Client: The target is a bacterial class II aldolase/adducin N-terminal domain-containing protein: MSLKNIDRKWIEDFIEISRRIPRRGLTFGGGGGNSLRIPNADRVLIKGWEVASEDLREQDIALVDLQGNALNEVKICLEGPLHLEVLKARKDIGAVIHAHPPYSTAFGNIRPSLTEGDLKNYPFLRQAVYSSYAEPGSDDLARFVSEPFRKDGVICVFMQDHGVTVVGPDIYTAYHRLDFLEGASKAFALTALLKETKTGRR

The starting nanobody, numbered sequentially along its chain, is: QVQLQESGGGLVQAGGSLRLSCAASGNPYSNVVMGWYRQAPGKEREFVAAITLDDIKVYADSVKGRFTISRDNAKNTVYLQMNSLKPEDTAVYYCASILSGYWGQGTQVTVSS

Predicted starting complex, target first:
Amino acid sequence: MSLKNIDRKWIEDFIEISRRIPRRGLTFGGGGGNSLRIPNADRVLIKGWEVASEDLREQDIALVDLQGNALNEVKICLEGPLHLEVLKARKDIGAVIHAHPPYSTAFGNIRPSLTEGDLKNYPFLRQAVYSSYAEPGSDDLARFVSEPFRKDGVICVFMQDHGVTVVGPDIYTAYHRLDFLEGASKAFALTALLKETKTGRR
Amino acid sequence: QVQLQESGGGLVQAGGSLRLSCAASGNPYSNVVMGWYRQAPGKEREFVAAITLDDIKVYADSVKGRFTISRDNAKNTVYLQMNSLKPEDTAVYYCASILSGYWGQGTQVTVSS
Repeated sequence: MSLKNIDRKWIEDFIEISRRIPRRGLTFGGGGGNSLRIPNADRVLIKGWEVASEDLREQDIALVDLQGNALNEVKICLEGPLHLEVLKARKDIGAVIHAHPPYSTAFGNIRPSLTEGDLKNYPFLRQAVYSSYAEPGSDDLARFVSEPFRKDGVICVFMQDHGVTVVGPDIYTAYHRLDFLEGASKAFALTALLKETKTGRR
Repeated sequence: QVQLQESGGGLVQAGGSLRLSCAASGNPYSNVVMGWYRQAPGKEREFVAAITLDDIKVYADSVKGRFTISRDNAKNTVYLQMNSLKPEDTAVYYCASILSGYWGQGTQVTVSS
């Protein structure tokens, strides 16, 4: 709709990643969304209000500045403020994905104690932190999630009883980090389970 | 916080069948790996079977081919179908949310010969 001055590359990438996330089982319950910052412009593409990511079309994309001022007629999604605060946390963040990946969400809720062996097997986890619960859509949630991203090197926040937020310099990097996080979380869970079957005890 | 409630235990003759159910409540985000353990009098608790959210199943060697674990994600419920029961299957059976460490209260299964 009002995206005619945005390079088609960004719109196509946004739509592809938005649909790919639920298709790959990297979210559940229809929640989540993505955002990306257009390079060299104060322009952010962000998922629109009450749109399922798997059904997202160009007309469902909100265009805003980093302050959240609407630049088209599409209302930002519920966690839109979270996305904007995370994008502002560091200049190297060009894209943000919030999702509900089952294994990573469980991992963040349980907060397992990690050995050095675990961190050698899953070095991605050295760049992840936990955040406290806050009400979905609240200013507290946006603050609790964005604050950890101010530290250089943080690429993932586990959101207590909610999901995860993952960042990248671009939307494909953020997507690949989400995919890797979910794969690592699943491998961790399956490794723990298989150890149970070998010992026969709990 | 997750609460687990087992049901379906009882007395059965050797060769018979029982179906255990485990209804989970509370935080569903912690229930991606669910399973069953059992404890006979004077013995250590032992693993029986487990199932992941995406239907990957594992079994203890002693129950393979006789027991089947399944889950109904819409009902947040896990089942253990126990066929060809033997007296050595006599135990209290516990449901567990394995990664989160929550346990049910247990249900008695007694297999008479």

Consultant: All the structures and binding changes we discuss are computed predictions, not experimental observations.

Client: What happens if the binder's aspartate 54, in CDR2, goes to methionine?

Consultant: That swap is predicted to weaken binding greatly. Asp54 forms a salt bridge with the target's Lys186 and a hydrogen bond with its Tyr103. Methionine has no charge and is a poor hydrogen-bond partner, so it probably replaces neither, though the candidate cannot be placed reliably on the target.

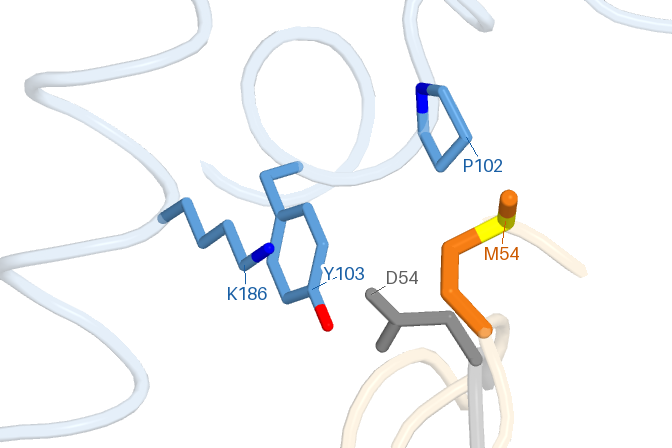
Aspartate 54 to methionine, with the old side chain gray, the new one orange, and the target's Pro102, Tyr103 and Lys186 blue. The close-ups each come from a single predicted structure, whose polar contacts are dashed; only those that persist from model to model count as bonds in the text.

Client: And serine 30 to tyrosine, in CDR1?

Consultant: This candidate ranks better and becomes the incumbent, the design that further swaps build on. Ser30 only grazes the target's Ala106 and Asn109, whereas Tyr30 rests against Asn109 and Ile110. The ring seems to reach surface that serine cannot, outweighing a lost contact between the binder's Val32 and the target's Pro102.

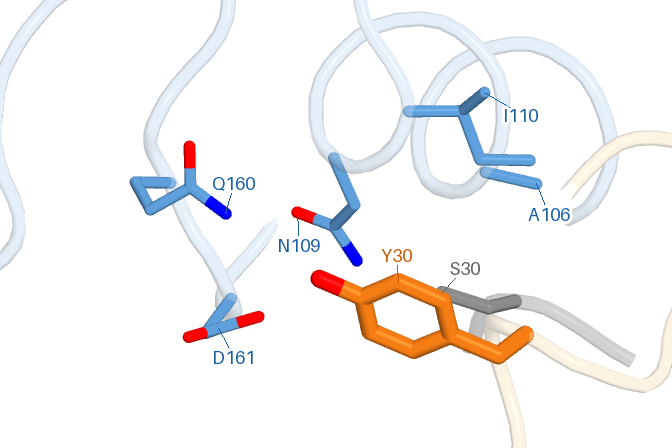
Serine 30 to tyrosine, beside the target's Ala106, Asn109, Ile110, Gln160 and Asp161.

Client: How about threonine 52 to valine, in CDR2?

Consultant: It is expected to be a weaker binder, so threonine stays. Thr52 sits at the edge of contact with the target's Tyr103, Leu190 and Leu193. Valine has nearly the same shape, with a methyl in place of the hydroxyl, which suggests that the hydroxyl matters. The candidate's placement is too uncertain to confirm this.

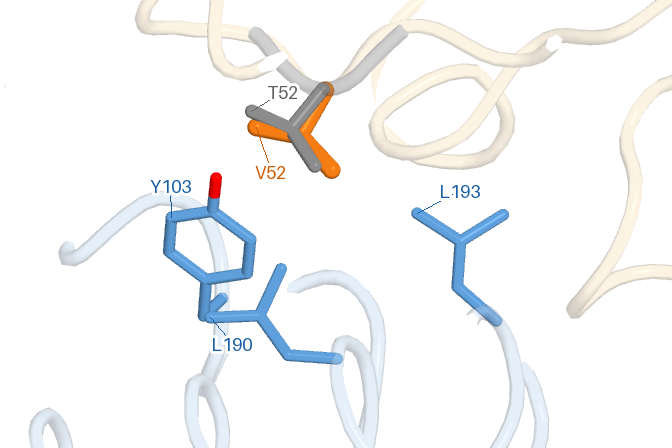
Threonine 52 to valine, near the target's Tyr103, Leu190 and Leu193.

Client: What does aspartate 54 to valine do?

Consultant: It ranks far worse than the incumbent. There, Asp54 lies against the target's Tyr103, hydrogen-bonds to it and pairs with Lys186. No dependable arrangement emerges with valine. A compact hydrophobic residue fares poorly, just as the long methionine does, pointing to the loss of polar interactions.

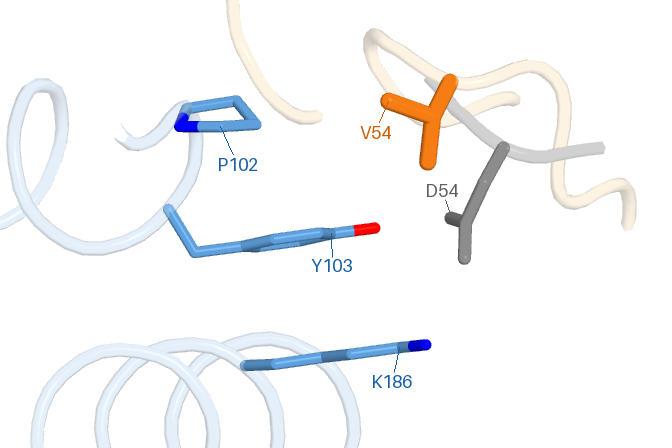
Aspartate 54 to valine, with the target's Pro102, Tyr103 and Lys186.

Client: Suppose we change threonine 52 to tyrosine?

Consultant: That is predicted to impair binding severely. Threonine's light contact with the target's Tyr103, Leu190 and Leu193 need not mean there is room for an aromatic ring. Crowding is a plausible cause, but there is no trustworthy structure of this complex to show it.

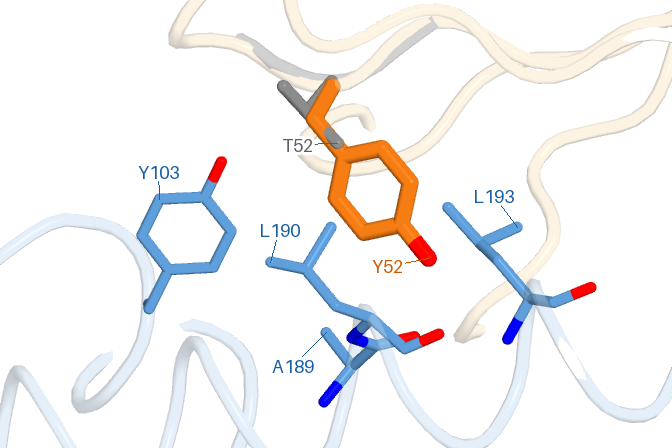
Threonine 52 to tyrosine, overlaid on the incumbent's pose, with the target's Tyr103, Ala189, Leu190 and Leu193.

Client: In CDR3, what about leucine 99 to serine?

Consultant: It ranks about the same, and the incumbent stands. Leu99 packs against the target's Ala189, while Ser99 merely brushes Ala106 and Ile110. Elsewhere, the binder's Tyr29 gains packing and a hydrogen bond with the target's His100, and Val32 regains Pro102. In exchange, the binder's Asn27 and Tyr37 lose hydrogen bonds to the target's Asp161 and Glu196, and Tyr30 leaves Ile110. These shifts may roughly cancel.

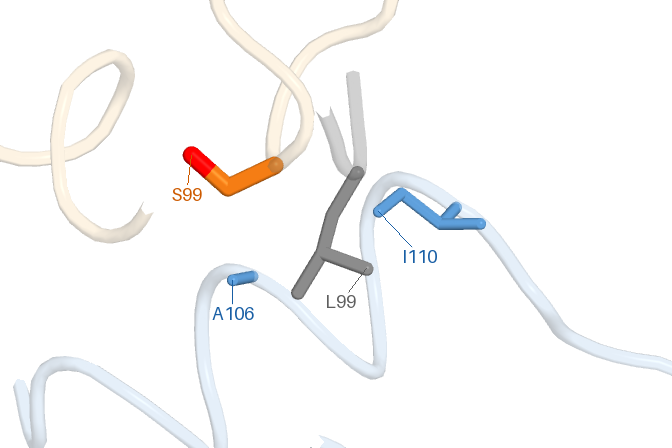
Leucine 99 to serine, with the old binder overlaid on the new pose beside the target's Ala106 and Ile110.

Client: And next door, isoleucine 98 to leucine?

Consultant: Predicted binding is essentially unchanged, so Ile98 stays. Both isomers skim the target's Leu193, and leucine also skims Arg202. Hydrogen bonds appear from the binder's Tyr30 and Tyr37 to the target's Asp161 and Arg202, respectively, but extra contacts in a model do not always improve its rank.

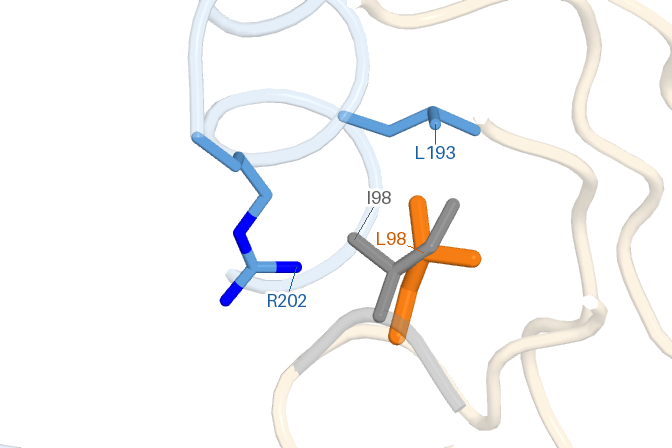
Isoleucine 98 to leucine, near the target's Leu193 and Arg202.

Client: How does aspartate 54 to asparagine fare?

Consultant: This candidate is expected to be a much weaker binder, and its position on the target is unresolved. Asparagine is about the size of aspartate and could in principle still hydrogen-bond to the target's Tyr103, but it cannot form a salt bridge with Lys186. Taken with methionine and valine, it suggests that the negative charge is what counts.

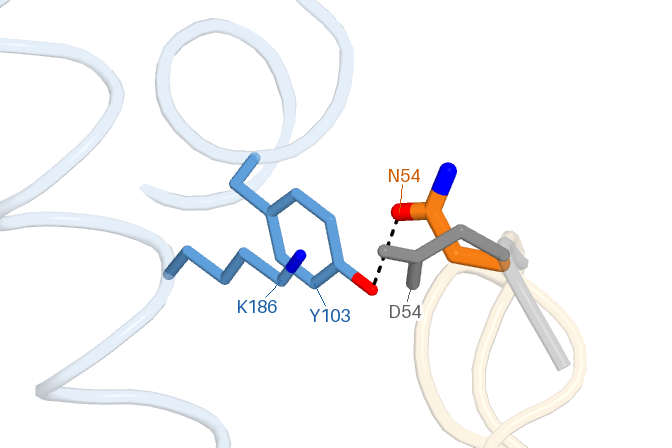
Aspartate 54 to asparagine, with the target's Tyr103 and Lys186.

Client: What of leucine 53 to isoleucine, also in CDR2?

Consultant: The swap is predicted to strengthen binding, and it joins Tyr30 in the incumbent. Leu53 leans on the target's Pro102 alone, while Ile53 also meets Phe28 and Tyr103. Branching closer to the backbone may fit this cluster of rings more snugly. The binder's Tyr29 also gains a hydrogen bond to the target's His100.

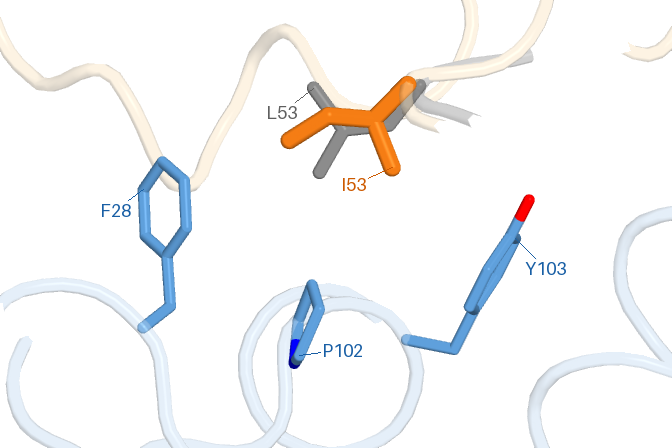
Leucine 53 to isoleucine, with the target's Phe28, Pro102 and Tyr103.

Client: And leucine 99 to lysine?

Consultant: That gives what is expected to be a stronger binder, and it is carried forward. In place of leucine's contact with the target's Ala189, Lys99 lies against Ile110 and forms a salt bridge with Glu196. Lysine combines a hydrocarbon stem with a positive tip, which may explain why it helps where serine makes little difference.

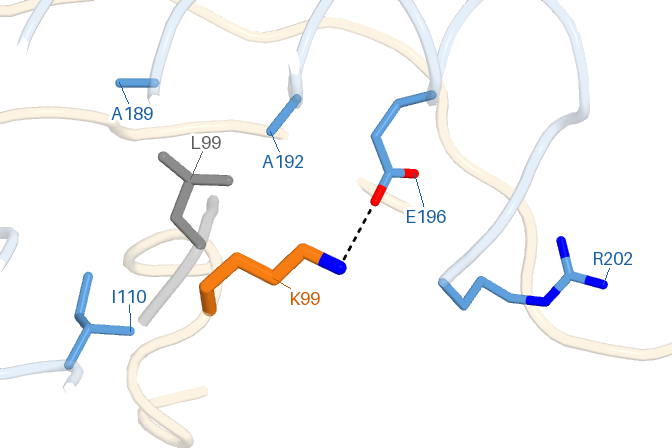
Leucine 99 to lysine, among the target's Ile110, Ala189, Ala192, Glu196 and Arg202.

Client: Back in CDR1, what comes of tyrosine 29 to serine?

Consultant: It is predicted to improve binding, making this candidate the incumbent. Tyr29 packs against the target's Phe28, His100 and Thr105, with hydrogen bonds to His100 and the Phe28 backbone. Ser29 trades all that for a hydrogen bond to Asn109. However, the binder's Asn27 now bonds to the backbone of the target's Asp161, Tyr30 bonds to Gln160, and Ile53 picks up Pro102 again. The smaller residue may let the loop settle so that its neighbors engage better.

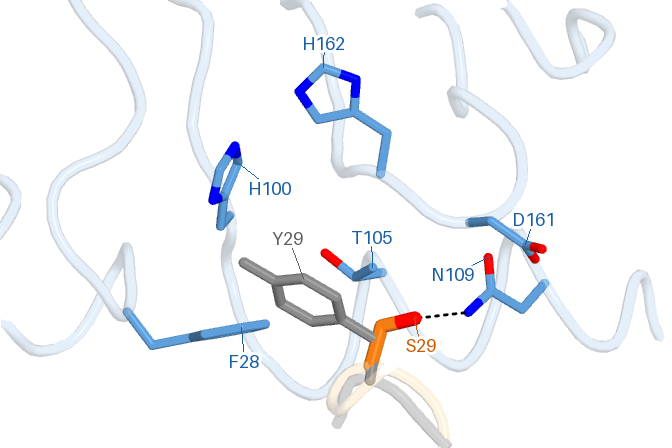
Tyrosine 29 to serine, with the target's Phe28, His100, Thr105, Asn109, Asp161 and His162.

Client: What if we then take serine 29 to arginine?

Consultant: The candidate ranks far worse. Arg29 reaches the target's Thr105 and His162 and hydrogen-bonds to the His162 backbone, but serine's bond to Asn109 is gone. So are the bonds from the binder's Asn27 and Tyr30 to the target's Asp161 backbone and Gln160. The long, charged side chain appears to make its contacts at the loop's expense.

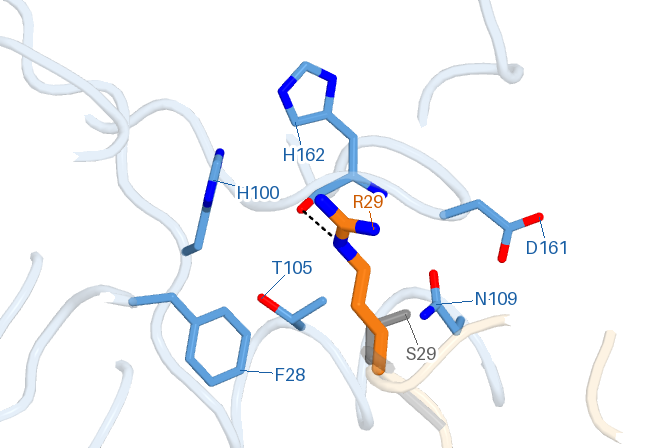
Serine 29 to arginine, with the target's Phe28, His100, Thr105, Asn109, Asp161 and His162.

Client: How about returning tyrosine 30 to serine?

Consultant: Binding is predicted to weaken sharply. In the incumbent, Tyr30 rests on the target's Asn109 and Asp161 and hydrogen-bonds to Gln160 and Asp161. Serine is presumably too short to span them, and the candidate has no convincing bound arrangement. The starting design also has Ser30, but without Tyr29 the loop may depend more on this ring.

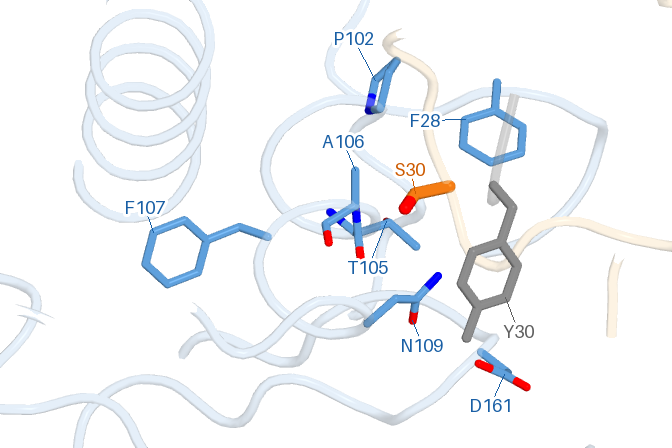
Tyrosine 30 to serine, overlaid on the incumbent's pose, with target residues including Thr105, Ala106, Asn109 and Asp161.

Client: And tyrosine 30 to asparagine?

Consultant: This is expected to be a far weaker binder. Asparagine can make hydrogen bonds, but it probably lacks the reach to the target's Gln160 and Asp161, and it has no broad ring to lay on Asn109. Its own contacts cannot be assigned with confidence.

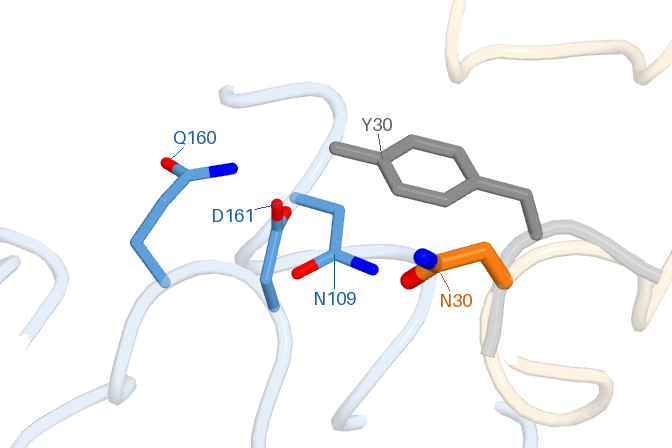
Tyrosine 30 to asparagine, overlaid on the incumbent's pose, with the target's Asn109, Gln160 and Asp161.

Client: What happens with serine 29 to glutamate?

Consultant: The swap is predicted to impair binding greatly, so Ser29 remains. It removes the hydroxyl suited to bonding with the target's Asn109 and may bring a negative charge near Asp161, although the geometry is uncertain. Since arginine also fares badly, this site seems to disfavor long side chains of either charge.

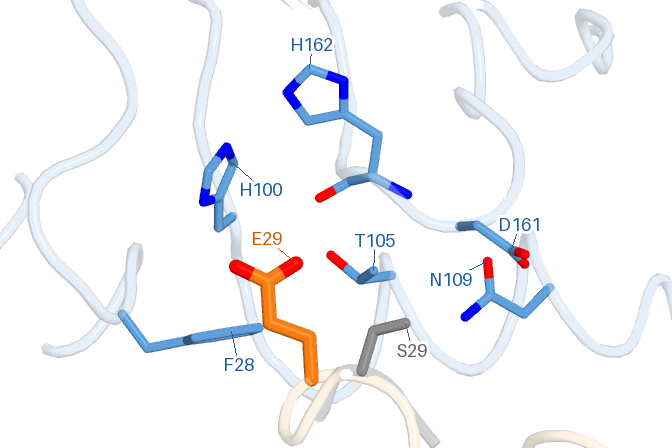
Serine 29 to glutamate, overlaid on the incumbent's pose, with target residues including His100, Thr105, Asn109 and Asp161.

Client: Which design ranks best overall?

Consultant: The one combining tyrosine 29 to serine, serine 30 to tyrosine, leucine 53 to isoleucine and leucine 99 to lysine. It ranks far better than the start, and its interface is predicted with confidence. Its sequence is: QVQLQESGGGLVQAGGSLRLSCAASGNPSYNVVMGWYRQAPGKEREFVAAITIDDIKVYADSVKGRFTISRDNAKNTVYLQMNSLKPEDTAVYYCASIKSGYWGQGTQVTVSS

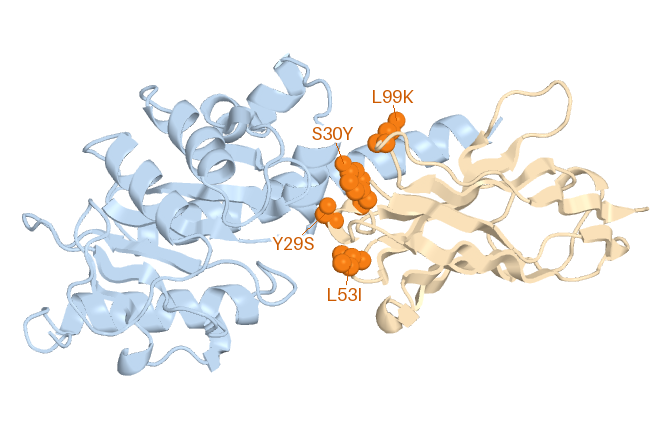
The whole final complex, with the target pale blue, the binder pale orange and the side chains that differ from the start as orange spheres.

Client: So what does this target want from a binder?

Consultant: The predictions favor hydrophobic packing on its helices, supported by matched charges. In CDR2, that means Asp54 to pair with the target's Lys186 and bond to Tyr103, and the branched Ile53 against Pro102 and Tyr103. Binder position 52 suits threonine, which hydrogen-bonds to Tyr103 in the final model. In CDR3, the long, positive Lys99 serves both the target's Ile110 and its Glu196.

In CDR1, they favor a small polar residue at 29 for the target's Asn109, and tyrosine at 30 to reach Gln160 and Asp161, with the binder's Asn27 holding the Asp161 backbone.

Other packing comes from the binder's Val33, Ala50, Val58 and Ile98 around the target's Leu193, with Val32 on Pro102, Tyr103 and Ala106, Ile56 on Leu190, and Phe47 on Glu196 and Thr197. Of these binder positions only 98 is varied, and leucine does about as well there.

The predictions argue against removing the charge at 54, putting valine or a bulky ring at 52, shortening Tyr30, or placing a long, charged side chain at 29.